# Nanobody mutations at the surface of an arsenite methyltransferase

The target, a Patescibacteria arsenite methyltransferase or one domain of it, had the sequence MFANPQSNVAQFNLREGMRVADFGAGSGGYVRAISERVGHTGKVYAIDVQNSLFLKLTEDVKKYPLQNVECILGDVEKKGGSKLADKSMDAIIVSNVLFQVEDKLGLIDEIKRVLKPKGRLLVIDWADSFGGMGPAPMYVVPKIKAEHLFIDRGFRVIENIGAGSHHYGIIFIYE

The starting nanobody, 112 residues long, was EVQLVESGGGLVQAGGSLRLSCVASGIDHDFRFAAWYRQPPGNERDWVATIQKKKLDYADSVKGRFTVSRDNAKNTLYLQMNSLEPEDTATYYCWDANLDIWGQGTLVTVSS

Both chains are numbered sequentially, without an antibody numbering scheme. The nanobody's CDR1 lay against target residues Val49 to Lys56, its CDR2 reached Gln100, Glu102 and Tyr139, and its CDR3 met Gln50, Leu53, Phe99 and Gln100. Framework residues covered the target from Gly132 to Met138.

All structures and binding effects here are model predictions, and experiments might show otherwise. Each mutant was made from and compared with the parent, the best nanobody so far, and replaced it only if computed binding rose.

## 1. Arg32→Ser

Arg32→Ser, in CDR1, gave a predicted loss. Arginine had rested against target Val49 and Gln50, whereas the short serine offered only a hydrogen bond to Gln50. Binder Asp30 and Asn98 also lost their bonds to that glutamine, which may have contributed.

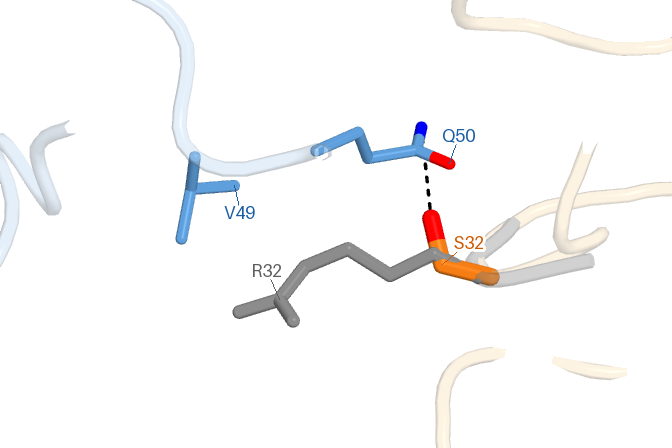
Arg32→Ser beside target Val49 and Gln50, with the old side chain gray, the new one orange and target residues blue. Only one of the repeated predictions is pictured each time, with dashes for its possible hydrogen bonds; the text follows the consensus of the predictions, so the two can differ.

## 2. Lys53→Leu + Asn98→Asp

Computed binding went down with Lys53→Leu + Asn98→Asp. In CDR2, uncharged leucine could not keep the lysine's salt bridge to target Glu102. In CDR3, aspartate retained the hydrogen bond to target Gln50 but not that to Gln100. Either change could have been responsible.

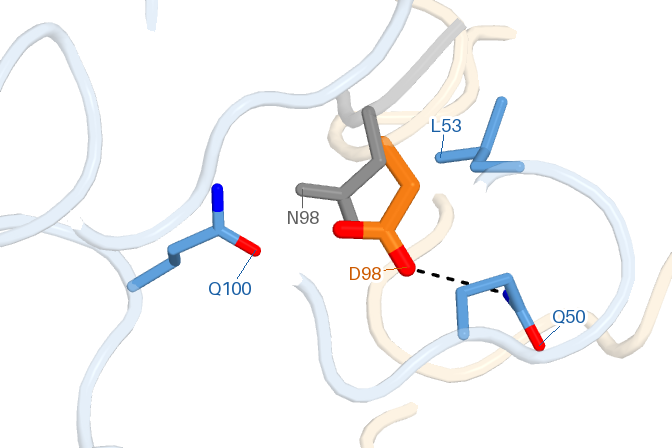
Asn98→Asp with target Gln50, Leu53 and Gln100.

## 3. Thr50→Ser

Thr50→Ser, in CDR2, was predicted to be damaging. Both side chains touched target Tyr139, but binder Asp57 stopped packing against that ring. Threonine's methyl group may have helped keep this patch snug.

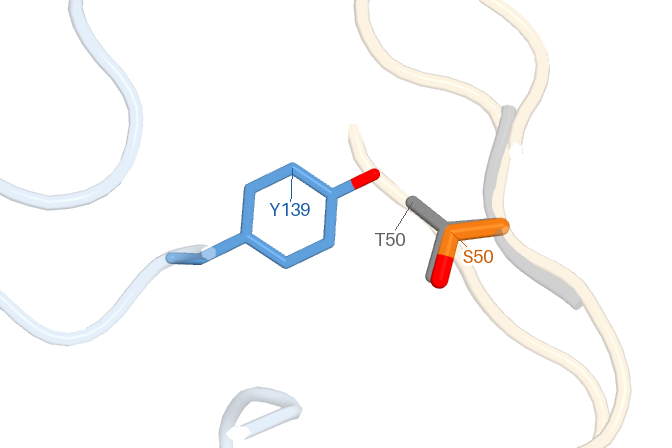
Thr50→Ser beside target Tyr139.

## 4. Asp57→Asn + Asn98→Gly

Asp57→Asn + Asn98→Gly produced a predicted gain and became the parent. In CDR2, Asn57 still touched target Met138 and hydrogen-bonded to Tyr139. In CDR3, glycine gave up the bonds to target Gln50 and Gln100, while neighbouring binder Leu99 came to rest on target Leu53. Removing a side chain may have let the loop settle, although this pair alone could not separate the two effects.

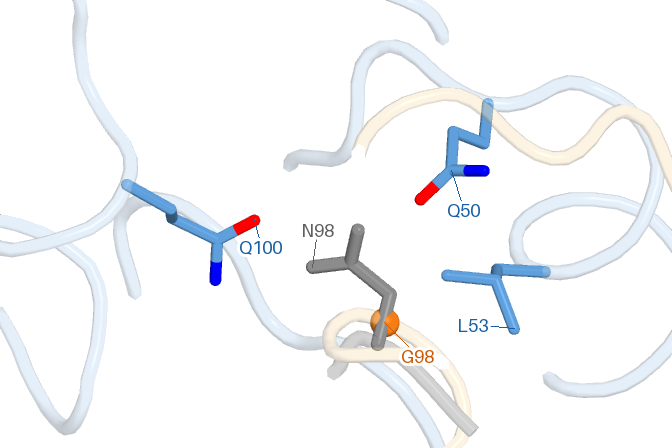
Asn98→Gly with target Gln50, Leu53 and Gln100.

## 5. Gly98→Glu

With Gly98→Glu, computed binding fell. Where glycine had only grazed the target, glutamate hydrogen-bonded to its Gln50. However, binder His29 lost contact with target Leu53, and Arg32 with Val49 and Gln50, suggesting that the added side chain disturbed CDR1.

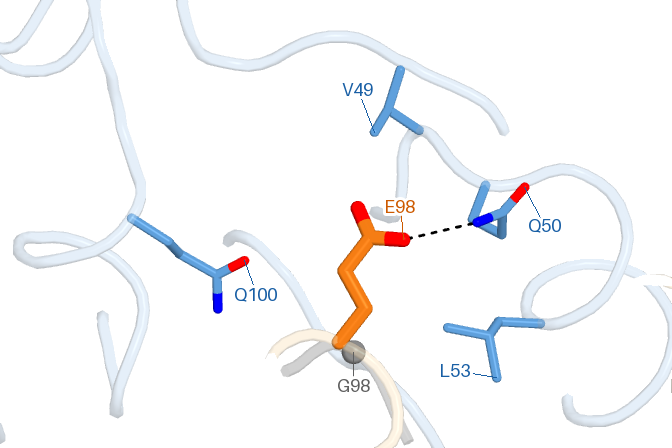
Gly98→Glu among target Val49, Gln50, Leu53 and Gln100.

## 6. Ile27→Tyr + Phe33→Ser

A large predicted loss followed Ile27→Tyr + Phe33→Ser, both in CDR1. No reliable complex emerged, so new contacts could not be read. Ile27 had scarcely reached target Ser52, whereas Phe33 had lain against Phe99, Gln100 and Tyr139. Losing that ring was a plausible but unisolated cause.

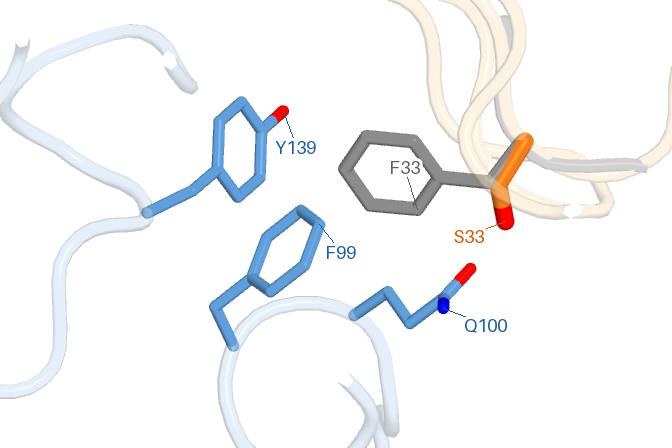
Phe33→Ser with target Phe99, Gln100 and Tyr139.

## 7. Gly98→Lys

Gly98→Lys sent computed binding sharply down. Unlike glycine, lysine pressed against target Gln50, Leu53 and Gln100 and formed a salt bridge with Asp48. The contacts did not explain so large a fall, though burying a long, charged side chain may have cost more than it returned.

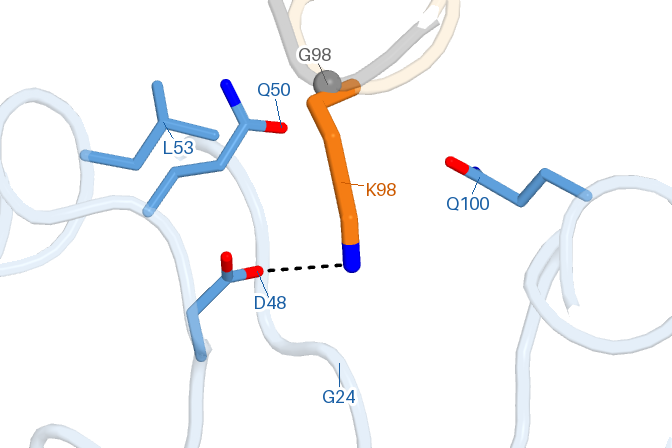
Gly98→Lys among target Gly24, Asp48, Gln50, Leu53 and Gln100.

## 8. Arg32→Ser

Arg32→Ser, now in the Asn57/Gly98 parent, was predicted to be tolerated, with no clear change, and was not kept. Serine barely reached target Gln50, giving up arginine's packing there and on Val49, as well as a salt bridge to Glu77. The contrast with mutant 1 suggested that arginine's value depended on its surroundings.

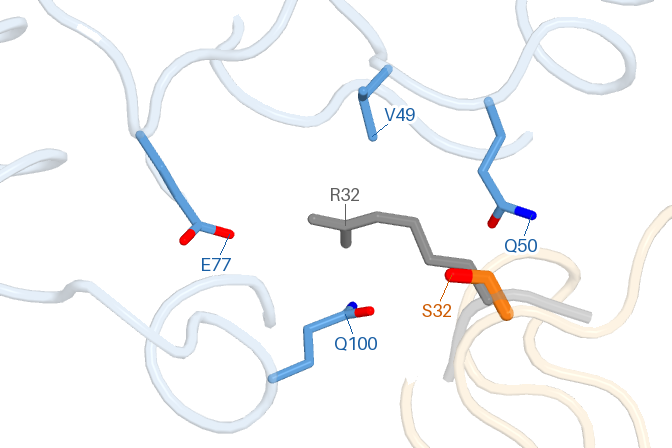
Arg32→Ser with target Val49, Gln50, Glu77 and Gln100.

## 9. Ala97→Glu

Ala97→Glu, in CDR3, was predicted to be severely damaging. Glutamate exchanged alanine's contact with target Phe99 for packing and a hydrogen bond at Gln100. A bulky carboxylate was probably ill suited to a space beside an aromatic ring.

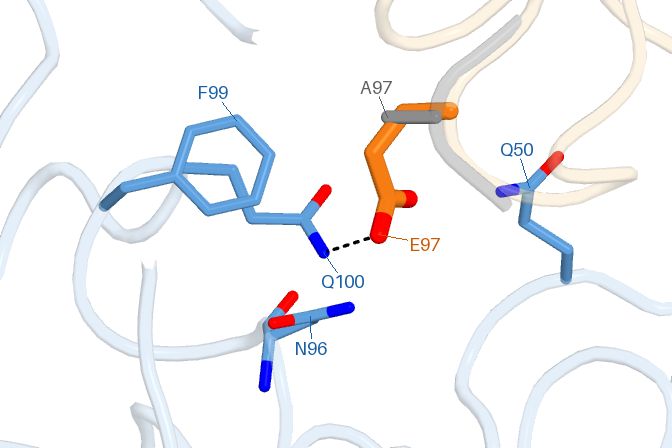
Ala97→Glu near target Gln50, Asn96, Phe99 and Gln100.

## 10. Phe33→Ile

Computed binding dropped steeply with Phe33→Ile. The branched side chain kept contact with target Gln100 but reached neither Phe99 nor Tyr139. Hydrophobicity alone thus seemed insufficient without a ring's breadth.

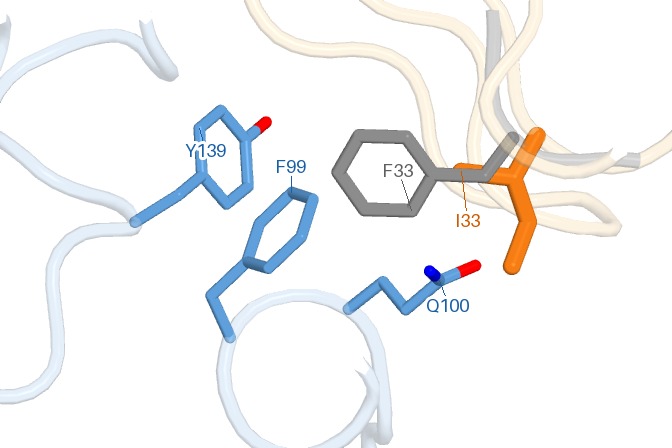
Phe33→Ile with target Phe99, Gln100 and Tyr139.

## 11. Phe33→Gln + Gln52→Met

Phe33→Gln + Gln52→Met brought a large predicted loss. Gln33 hydrogen-bonded to the backbone of target Gln100 but left Phe99 and Tyr139. In CDR2, Met52 lost glutamine's bond to that same backbone and lay against Gln100 and Tyr139 instead. The result fitted a need for a ring at 33, although Met52 may have shared the cost.

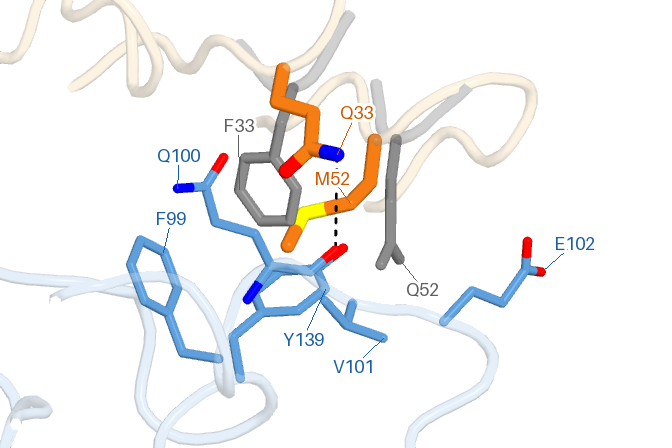
Phe33→Gln + Gln52→Met with target Phe99, Gln100, Val101, Glu102 and Tyr139.

## 12. Phe33→Trp

Computed binding went up with Phe33→Trp, and this mutant became the parent. The indole kept phenylalanine's contacts with target Phe99, Gln100 and Tyr139. Binder Trp95 gained packing against target Gly134 and Pro135, and Ala97 against Gln100. The larger ring probably filled the site better, outweighing the loss of binder Arg32's salt bridge to target Glu77.

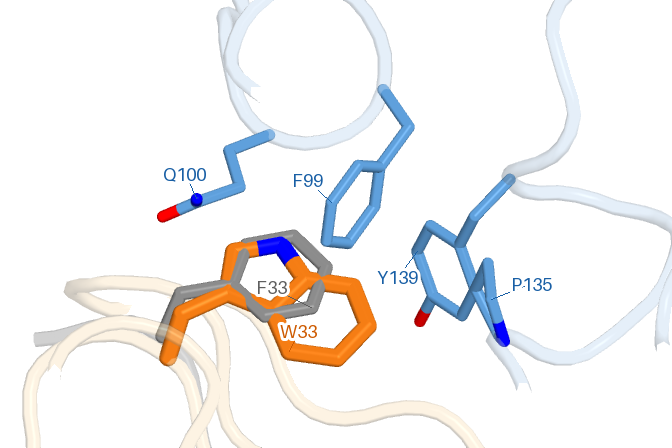
Phe33→Trp among target Phe99, Gln100, Pro135 and Tyr139.

## 13. Arg32→Ile + Thr50→Gln

For Arg32→Ile + Thr50→Gln, the predicted loss was large. Ile32 touched target Gln50 but no longer Val49, and the binder's new glutamine still met target Tyr139. Binder Ala97 also left target Phe99. These modest shifts did not clearly explain the fall or implicate one mutation.

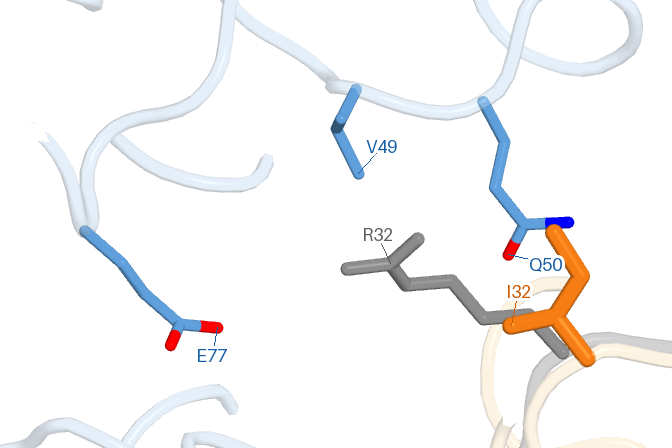
Arg32→Ile with target Val49, Gln50 and Glu77.

## 14. Asn57→Asp

The reversion Asn57→Asp left computed binding about the same, and the parent was retained. Both residues touched target Met138 and hydrogen-bonded to Tyr139. Aspartate added packing against Tyr139, while binder Gln52 lost its bond to target Gln100. Charge seemed to matter little here, pointing to Gly98 as the likelier source of mutant 4's predicted gain.

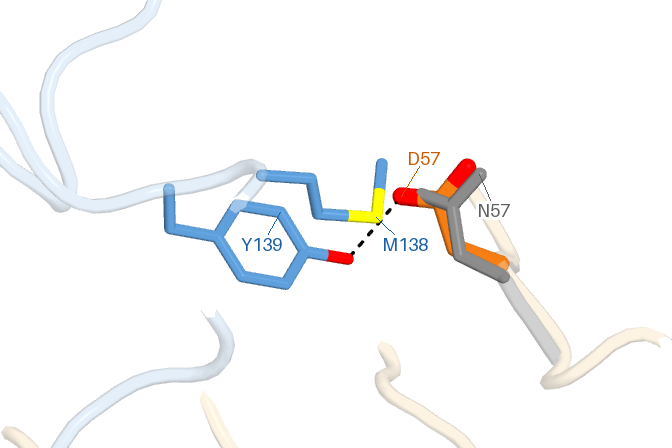
Asn57→Asp beside target Met138 and Tyr139.

## 15. Gly98→Pro + Leu99→Tyr

Gly98→Pro + Leu99→Tyr, both in CDR3, lowered computed binding. Proline, like glycine, only brushed the target. Tyr99 lay against target Ser27 and Leu53 but lacked leucine's backbone hydrogen bond to Ser27. Either proline's rigidity or tyrosine's bulk could have shifted the loop.

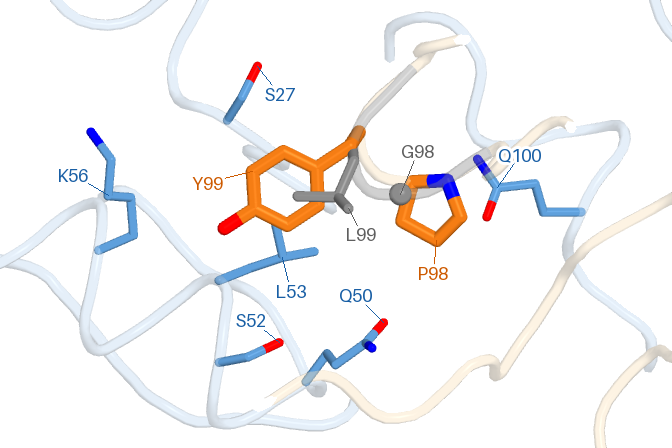
Gly98→Pro + Leu99→Tyr with target Ser27, Gln50, Ser52, Leu53, Lys56 and Gln100.

## 16. Arg32→Ser + Ala97→Phe

Arg32→Ser + Ala97→Phe was predicted to be highly damaging, and its placement on the target was uncertain. Alanine had fitted against target Phe99 and Gln100, where a phenyl ring may have had no room. Serine at 32 had been tolerated in an earlier parent, making Phe97 the stronger suspect.

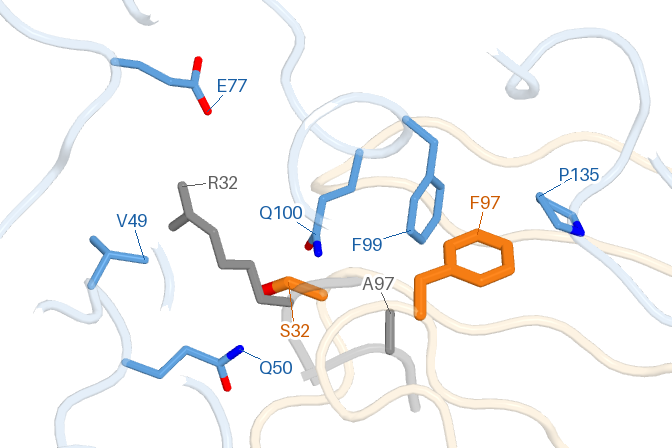
Arg32→Ser + Ala97→Phe with target Val49, Gln50, Glu77, Phe99, Gln100 and Pro135.

## 17. Lys55→Asn + Gly98→Met

Lys55→Asn + Gly98→Met caused a large predicted loss and yielded no dependable binding arrangement. Lys55, in CDR2, had made only marginal contact with target Glu102. Crowding by methionine would fit the other long side chains tried at 98, but the mutations were not separated.

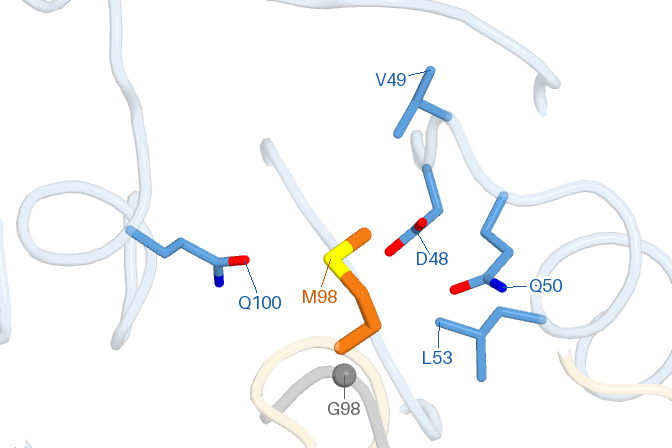
Gly98→Met with target Asp48, Val49, Gln50, Leu53 and Gln100.

## What the predictions favored

The best design was mutant 12, carrying Phe33→Trp + Asp57→Asn + Asn98→Gly. Its computed binding exceeded that of the start, and its interface was modelled with moderate confidence.

Its sequence was EVQLVESGGGLVQAGGSLRLSCVASGIDHDFRWAAWYRQPPGNERDWVATIQKKKLNYADSVKGRFTVSRDNAKNTLYLQMNSLEPEDTATYYCWDAGLDIWGQGTLVTVSS

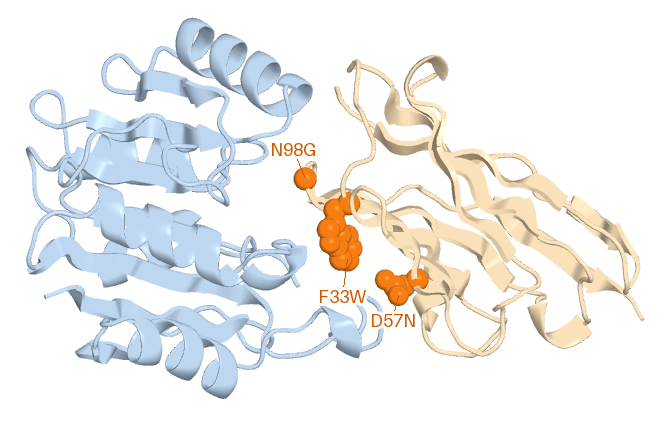
The final complex, with the target pale blue, the binder pale orange and side chains that differ from the start as orange spheres.

The predictions favored a broad aromatic side chain at binder position 33, preferably tryptophan, spanning target Phe99, Gln100 and Tyr139. In CDR3 they favored smallness, with alanine at 97 against target Phe99 and glycine at 98, beside a Leu99 that met target Ser27 and Leu53.

Around target Tyr139, binder threonine was preferred to serine at 50, and either asparagine or aspartate served at 57. Binder Gln52 and Lys53 supplied polar links to target Gln100 and Glu102, though neither was tested alone, and the need for Arg32 depended on context. Binder Tyr37, Arg45, Trp47, Trp95 and Trp102 covered the target's Gly132 to Met138 stretch but were never varied.

The predictions argued against removing the ring at 33 and against long or charged side chains at 97 and 98, even where these formed new hydrogen bonds or a salt bridge.